# Mutating a minibinder against a MarR family regulator

The target is a MarR family winged helix-turn-helix transcriptional regulator from Bacillaceae.

Target sequence: MYYGRSDHPDVRARRQRQPENLNAEAAAVTTSLYRAAQQLRLQAEREVLTSRGLSWTTFSMLYDLWMFGAMETSELAASAGVSKATVSNAMKTLEKHAYCVRRRDVRDRRRTFVELTETGTETIASVLPAFHEVEKQFASPLTGEEQEILAGLLTRLGQDAHGRRME

Starting binder: MSWEEIRFKAYMKRIAERMTDEEAEKFKKLAKEFAEKGEDVSREALAEFLKELEKKYAGVDRPPPSSLPTEVLLGKAEALVDVLKER

Here is the predicted structure of the unmutated complex.
């Protein structure tokens, strides 16, 4: 069994001469997307969220609950892009601040829903203007036309990442 | 334009781009009926159809829209109608 054969000079040289089997643009897309998302998160946390006792995760949960209404905890985890354990821990903070409540479904007690309170709704609404300033700065290297194209492309990527739409 | 409107329009633009003309006309009709009547039945009809559109085009599967505050439902509906008129 030979772990080093793919690094043999002859094999490496042949691979370098056949770029058609490589997708450099896919690599550039994934790397750039991840780095840009990290920069947005760090900027938002630094400039807007931390001073309000929020992290990116708790902000994302409040935003999704505001945008989509009450959700099961599993749906909120998927929506915010975090584990169910992460949602459970974040809920302790949100409930302590009275931003959210947990409720069990009266018809199926295995289902737990997360719901914004009035205070949580007011909190996310007060954060959004400041967050929009971060978004404007983050997007400012792009023209308005480029922003529109990019938003459409990212939406398409995100829809496929939700596990392929089953028609 | 308020901050809420910016959020709702950005979200709804992607749904509107994929909606059929038939879906667009149905949504506009339901939104008009709710605006004119304000009844629980017309609210539920609008909210239920919005839930279907969000599931179909945004991948959101969530509890019945009756848990959504009326001002948020109205803001989302107004944003979707506005974006549909522009396409």
């Amino acid at each position: 069994m030979y772990y080093g054969r793919s690094d043999h000079p002859d094999v490496r040289a042949r691979r370098q001469r056949q770029p058609e089997n490589l997708n450099a643009e896919a690599a550039a897309v994934t790397t750039s997307l991840y780095r840009a998302a990290q920069q947005l998160r760090l900027q938002a946390e630094r400039e807007v969220l931390t001073s309000r006792g929020l992290s990116w995760t708790t902000f994302s949960m409040l935003y999704d609950l505001w945008m989509f209404g009450a959700m099961e905890t599993s749906e909120l985890a998927a929506s915010a892009g975090v584990s169910k354990a992460t949602v459970s821990n974040a809920m302790k903070t949100l409930e302590k601040h009275a931003y959210c409540v947990r409720r069990r479904d009266v018809r199926d007690r295995r289902r737990t829903f997360v719901e914004l309170t009035e205070t949580g709704t007011e909190t996310i609404a007060s954060v959004l203007p400041a967050f929009h300033e971060v978004e404007k700065q983050f997007a400012s290297p792009l023209t308005g036309e480029e922003q529109e194209i990019l938003a459409g492309l990212l939406t398409r990527l995100g829809q496929d990442a939700h596990g392929r739409r089953m028609e | 334009m308020s901050w809420e409107e910016i959020r709702f329009k950005a979200y709804m633009k992607r749904i509107a781009e994929r909606m059929t003309d038939e879906e667009a006309e149905k949504f506009k009709k339901l939104a008009k009926e709710f605006a004119e009547k304000g009844e629980d039945v017309s609210r539920e009809a609008l909210a239920e159809f919005l839930k279907e559109l969000e599931k179909k085009y945004a991948g959101v599967d969530r509890p019945p829209p009756s848990s959504l505050p009326t001002e948020v439902l109205l803001g989302k509906a107004e944003a979707l109608v506005d974006v549909l008129k522009e396409r």

Every structure and every change in binding described here is a computed prediction, not a measurement.

## 1. What does lysine do in place of R14?

Each round mutates the template, the best design so far, which at first is the starting binder. Here the mutation is R to K at position 14, where an arginine in the binder's first helix rests against the target's T155.

The variant ranks far lower and has no reliable docked position. Lysine keeps the charge, so arginine's longer reach or flat guanidinium tip may be what counts.

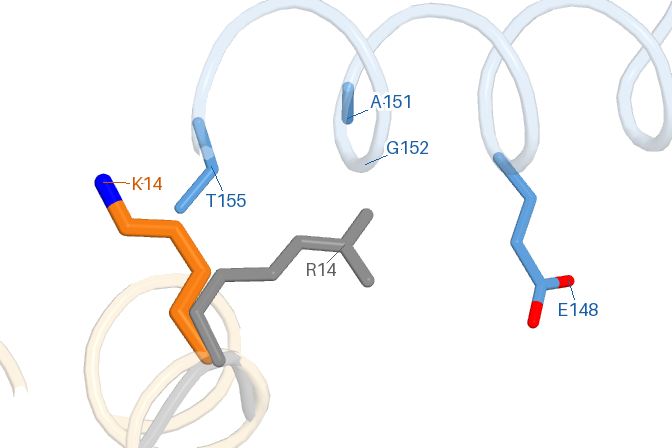
R to K at binder position 14, overlaid on the template's pose near target T155, with the old side chain gray, the new one orange and target residues blue. Each close-up shows one of several predicted models, with close polar atoms joined by dashes; only those that persist from model to model count as bonds in the text.

## 2. How do glutamine and glutamate fare in the third helix?

This round pairs K to Q at position 56 with Y to E at position 57. The binder's K56 has no lasting contact with the target, while Y57 makes a backbone hydrogen bond to target Q159.

Predicted affinity is much lower, and the binder's placement becomes uncertain. A backbone bond needs no particular side chain, so the contacts don't explain this, and neither mutation can be singled out.

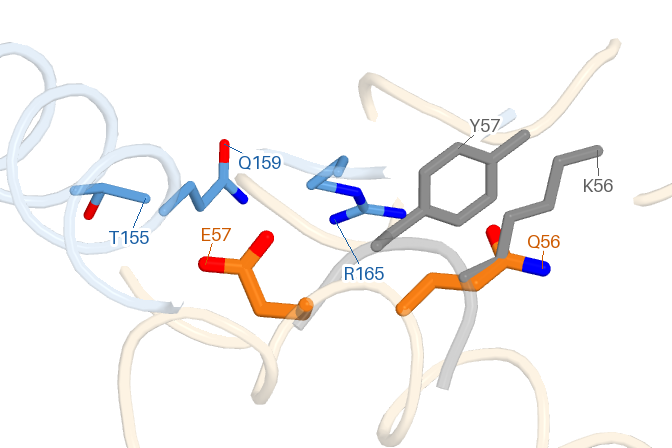
K to Q at 56 and Y to E at 57, overlaid on the template's pose beside target T155, Q159 and R165.

## 3. What happens with tryptophan at position 4?

The binder's E4, early in the first helix, lies against target W66. The mutation is E to W at position 4.

It is predicted to impair binding severely, with no convincing complex emerging. Two tryptophans can stack well, but there may be too little room here for a second large, rigid ring.

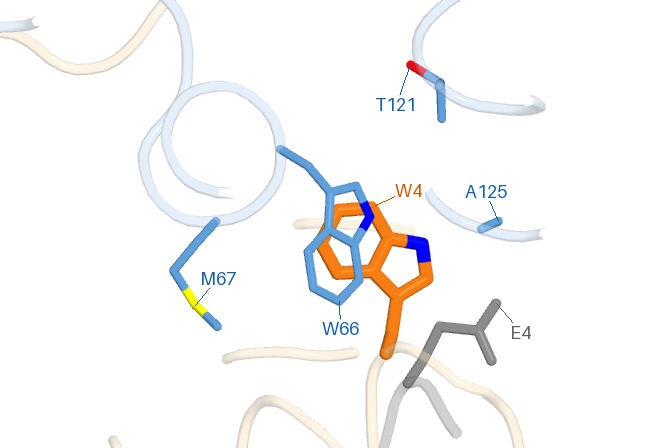
E to W at 4, overlaid on the template's pose near target W66, M67 and A125.

## 4. What follows from glycine at position 18?

Further along that helix, R18 leans on target Q159 and hydrogen bonds to it. This round makes R to G at position 18.

The design ranks far worse, and its position on the target is unresolved. Glycine has no side chain to offer Q159 and tends to loosen helices, either of which could contribute.

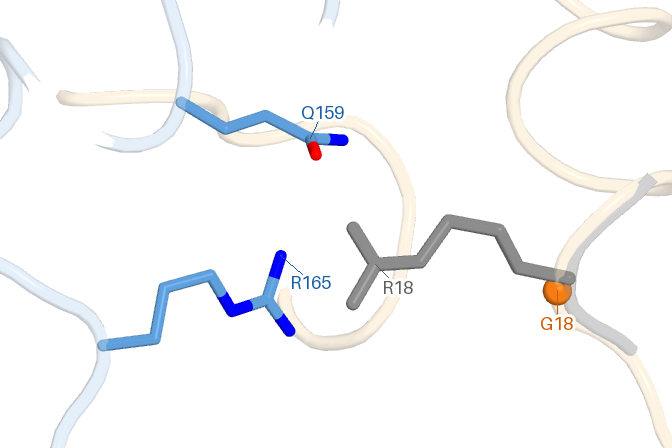
R to G at 18, overlaid on the template's pose with target Q159 and R165.

## 5. How does a hydroxyl on F8 affect the interface?

F to Y at position 8 adds one hydroxyl to a first-helix ring that sits against the target's W66 and M67.

Predicted affinity falls sharply, and no dependable binding mode is found. Both neighbours are largely nonpolar, so the hydroxyl may crowd them or be buried without a hydrogen-bond partner.

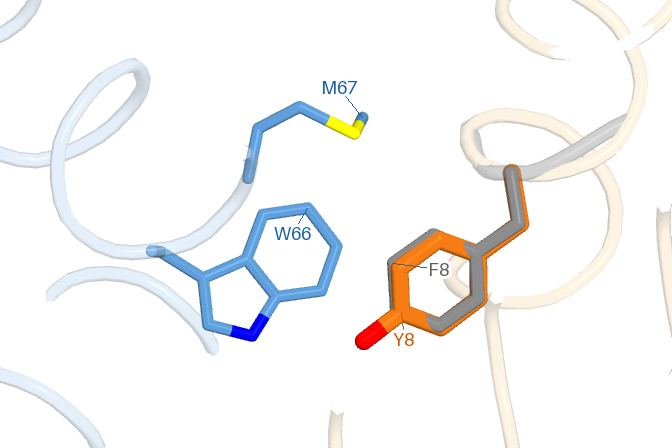
F to Y at 8, overlaid on the template's pose against target W66 and M67.

## 6. What comes of changing Y57 and K76 together?

The mutations are Y to W at position 57 and K to Q at position 76. The binder's Y57 bonds through its backbone to target Q159. Its K76, in the fourth helix, touches target M67 and hydrogen bonds to that residue's backbone.

Together they rank much lower, leaving the docking in doubt. Glutamine may be too short to reach the M67 backbone, or tryptophan too bulky for its site, and the pair cannot separate these possibilities.

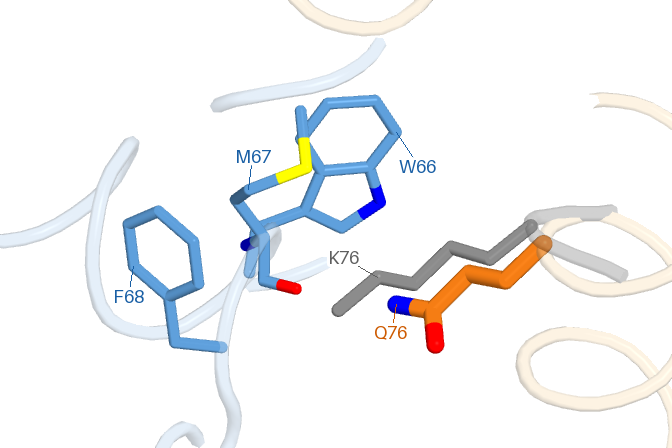
K to Q at 76, overlaid on the template's pose near target W66, M67 and F68.

## 7. What does lysine do in the loop?

In the loop after the binder's third helix, R62 lies on target F68 and hydrogen bonds to its backbone. The mutation is R to K at position 62.

This is predicted to impair binding greatly, and the binder finds no settled position. A guanidinium group can lie flat on a ring while donating hydrogen bonds, a double role that lysine probably fills less well.

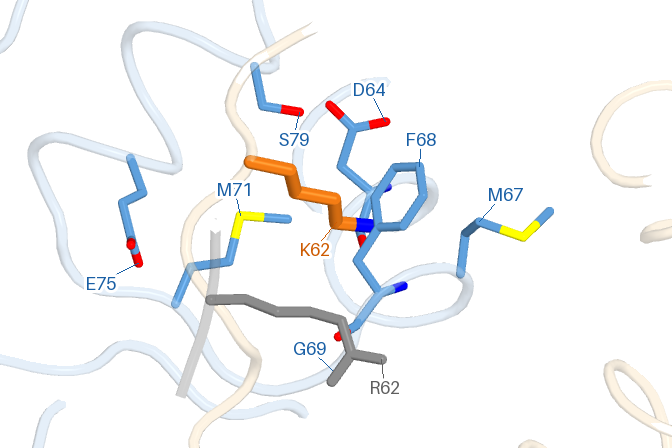
R to K at 62, overlaid on the template's pose among target residues including F68, G69 and M71.

## 8. How do lysine at 11 and methionine at 14 work as a pair?

Y to K at position 11 comes with R to M at position 14. In the template's first helix, Y11 covers target M67 and F68, and R14 meets target T155.

The pair ranks far worse and yields no trustworthy complex. Trading a ring for a flexible, charged chain beside two hydrophobic residues could be costly. But replacing R14 was enough for a large drop in round 1, so position 11 need not be responsible.

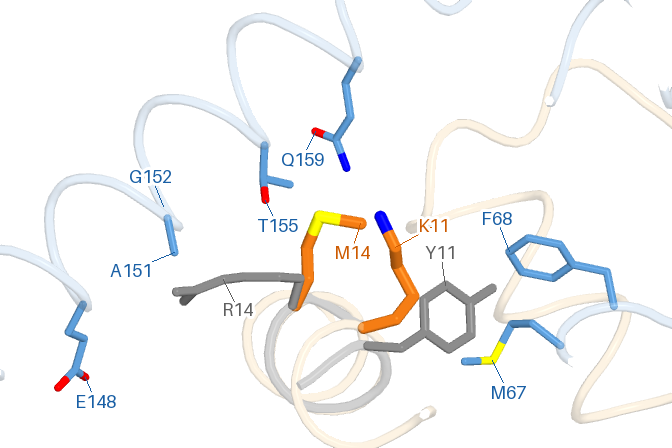
Y to K at 11 and R to M at 14, overlaid on the template's pose near target M67, F68 and T155.

## 9. How does lysine compare with R18?

R to K at position 18 keeps a positive charge on the binder residue that touches and hydrogen bonds to target Q159.

Predicted affinity is far lower, with the docking again unclear. Lysine suits a helix, so taken with round 4 this suggests that arginine's own length and shape matter.

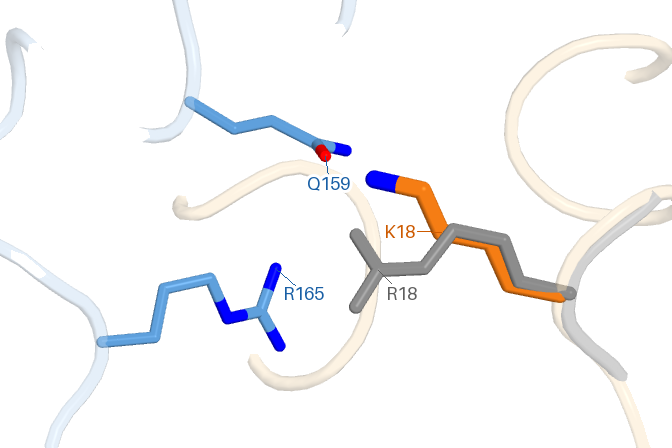
R to K at 18, overlaid on the template's pose with target Q159 and R165.

## 10. What does asparagine do at position 7?

The binder's R7 reaches from the first helix into a patch formed by target Y63, W66, L128 and F131, and makes a salt bridge with target E135. The mutation is R to N at position 7.

The result ranks much lower and cannot be placed on the target with confidence. Asparagine is probably too short to fill the patch or reach E135.

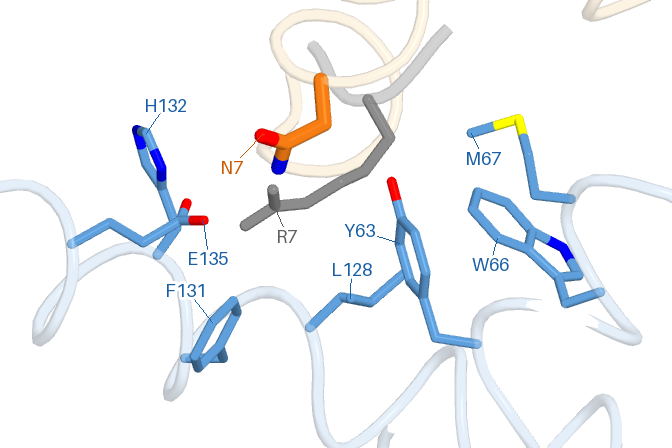
R to N at 7, overlaid on the template's pose among target Y63, W66, L128, F131 and E135.

## 11. What about phenylalanine at both 7 and 11?

This round combines R to F at position 7 with Y to F at position 11. R7 occupies that same patch and pairs with target E135, while Y11 rests on target M67 and F68.

The combination is predicted to impair binding heavily, and no clear arrangement results. Phenylalanine offers E135 no polar partner, which is a plausible cost, although the hydroxyl lost at 11 could matter too.

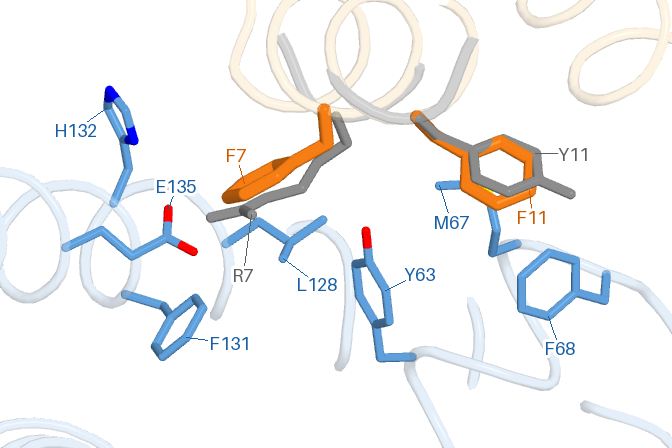
R to F at 7 and Y to F at 11, overlaid on the template's pose near target Y63, M67, F68 and E135.

## 12. And tyrosine at position 7?

R to Y at position 7 again replaces the binder arginine that meets target Y63, W66, L128, F131 and E135.

Predicted affinity is higher, and this variant becomes the template. Y7 touches all five residues and hydrogen bonds to E135 and to the backbone of L128. Its ring seems to suit the hydrophobic patch while its hydroxyl stands in for the salt bridge. Asparagine lacks the ring and phenylalanine the hydroxyl, though phenylalanine was never tried alone.

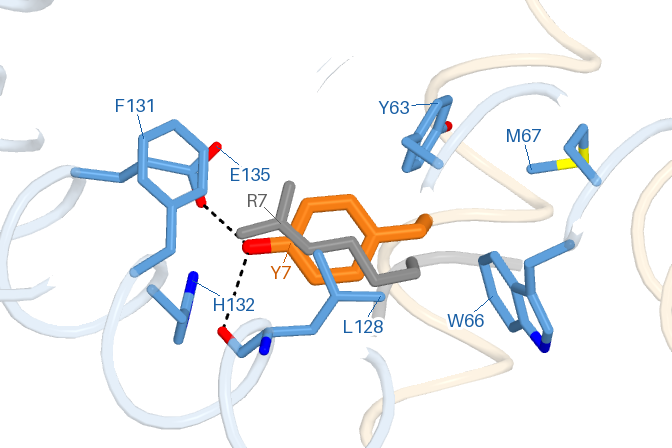
R to Y at 7, with target Y63, W66, L128, F131 and E135.

## 13. What does serine do in place of V72?

On the template carrying Y7, the mutation is V to S at position 72. This valine, in the binder's fourth helix, only grazes target W66 and M67.

The variant ranks far worse and has no well-defined position on the target. Such light contact doesn't explain so large a drop, though valine might support the binder's own fold.

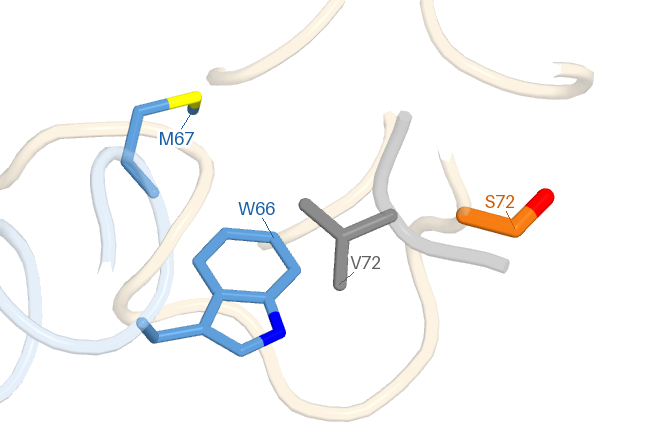
V to S at 72, overlaid on the template's pose near target W66 and M67.

## 14. How do glutamate at 18 and leucine at 62 fare?

R to E at position 18 accompanies R to L at position 62. In the current template, these binder arginines rest on target Q159 and F68, respectively.

Predicted affinity drops steeply, and the modelled complex is unreliable. One mutation reverses a charge and the other removes one. Either could be responsible, since even lysine fared badly at each position.

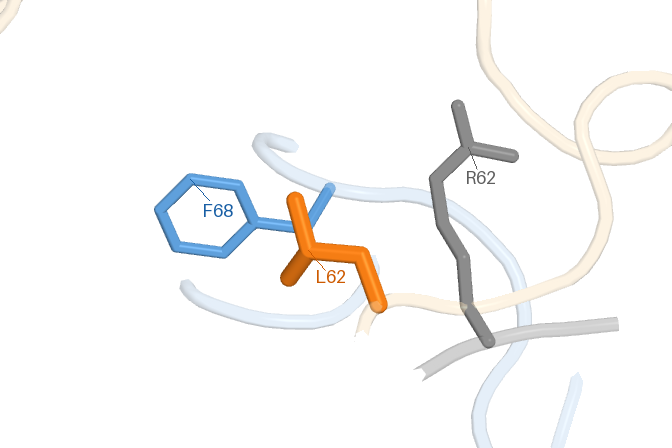
R to L at 62, with target F68.

## 15. What does serine do in place of P63?

The binder's P63 sits in the loop next to R62, against target A70, M71 and F113. The mutation is P to S at position 63.

It is predicted to improve binding greatly, and it joins Y7 in the template. S63 hydrogen bonds to target E75 and R111, and its backbone also bonds to E75. Proline has neither a hydroxyl nor a backbone NH, so serine probably wins by letting the loop engage these charged residues.

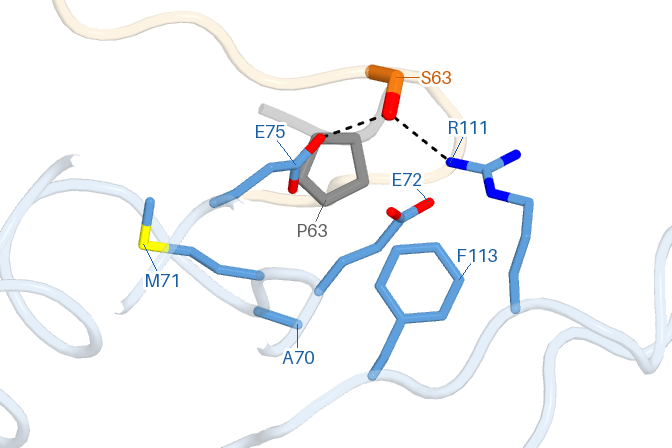
P to S at 63, with target A70, M71, E75, R111 and F113.

## 16. What comes of histidine at 11 and isoleucine at 60?

The mutations are Y to H at position 11 and V to I at position 60. The binder's Y11 lies on target M67 and F68, and its loop residue V60 also touches F68.

This design ranks higher, and both mutations are kept. H11 and I60 hold the same partners as before, while Y7 loses a hydrogen bond it had been making to the backbone of target H132. A smaller ring and a larger branched side chain may fit better around F68, but the contacts don't explain the gain, and neither mutation can claim it alone.

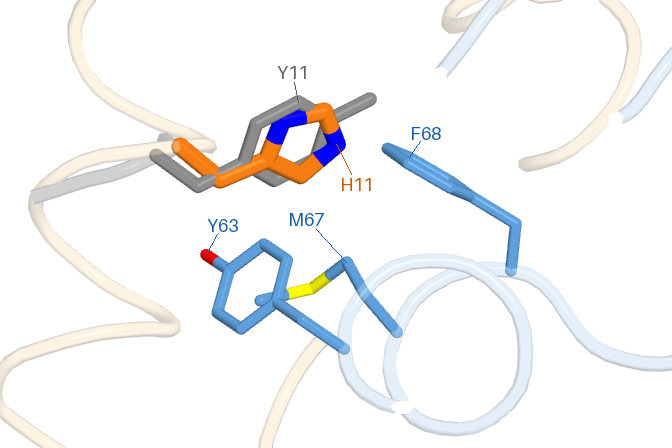
Y to H at 11, with target Y63, M67 and F68.

## What does this target want from a binder?

The best design carries Y7, H11, I60 and S63. It ranks far higher than the starting binder, and its interface is predicted with confidence.

Final binder: MSWEEIYFKAHMKRIAERMTDEEAEKFKKLAKEFAEKGEDVSREALAEFLKELEKKYAGIDRSPPSSLPTEVLLGKAEALVDVLKER

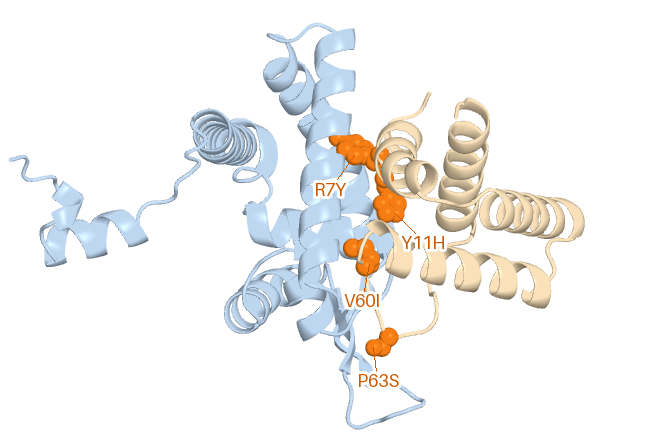
The final complex, with the target pale blue, the binder pale orange and the changed side chains as orange spheres.

The predictions favor close packing around the target's W66, M67 and F68. The binder's W3, E4, Y7 and F8 meet W66, while F8, H11 and K76 meet M67, and H11, I60 and R62 gather around F68. Position 7 does best with a ring whose polar tip can bond to target E135, and position 8 prefers phenylalanine to tyrosine. Histidine at 11 and isoleucine at 60 are supported only as a pair.

In the loop, the predictions favor a small hydrogen-bonding residue at binder position 63, facing target E75 and R111. The binder's P64 now covers target A70, M71 and F113, the surface P63 once touched. Arginine is preferred at 14, 18 and 62, against target T155, Q159 and F68.

The predictions argue against treating lysine as a substitute for those arginines, putting tryptophan at 4, shrinking position 7 to asparagine, or replacing V72 with serine. Binder K56, Y57 and K76 were changed only in pairs that ranked far lower, so keeping them is the cautious choice.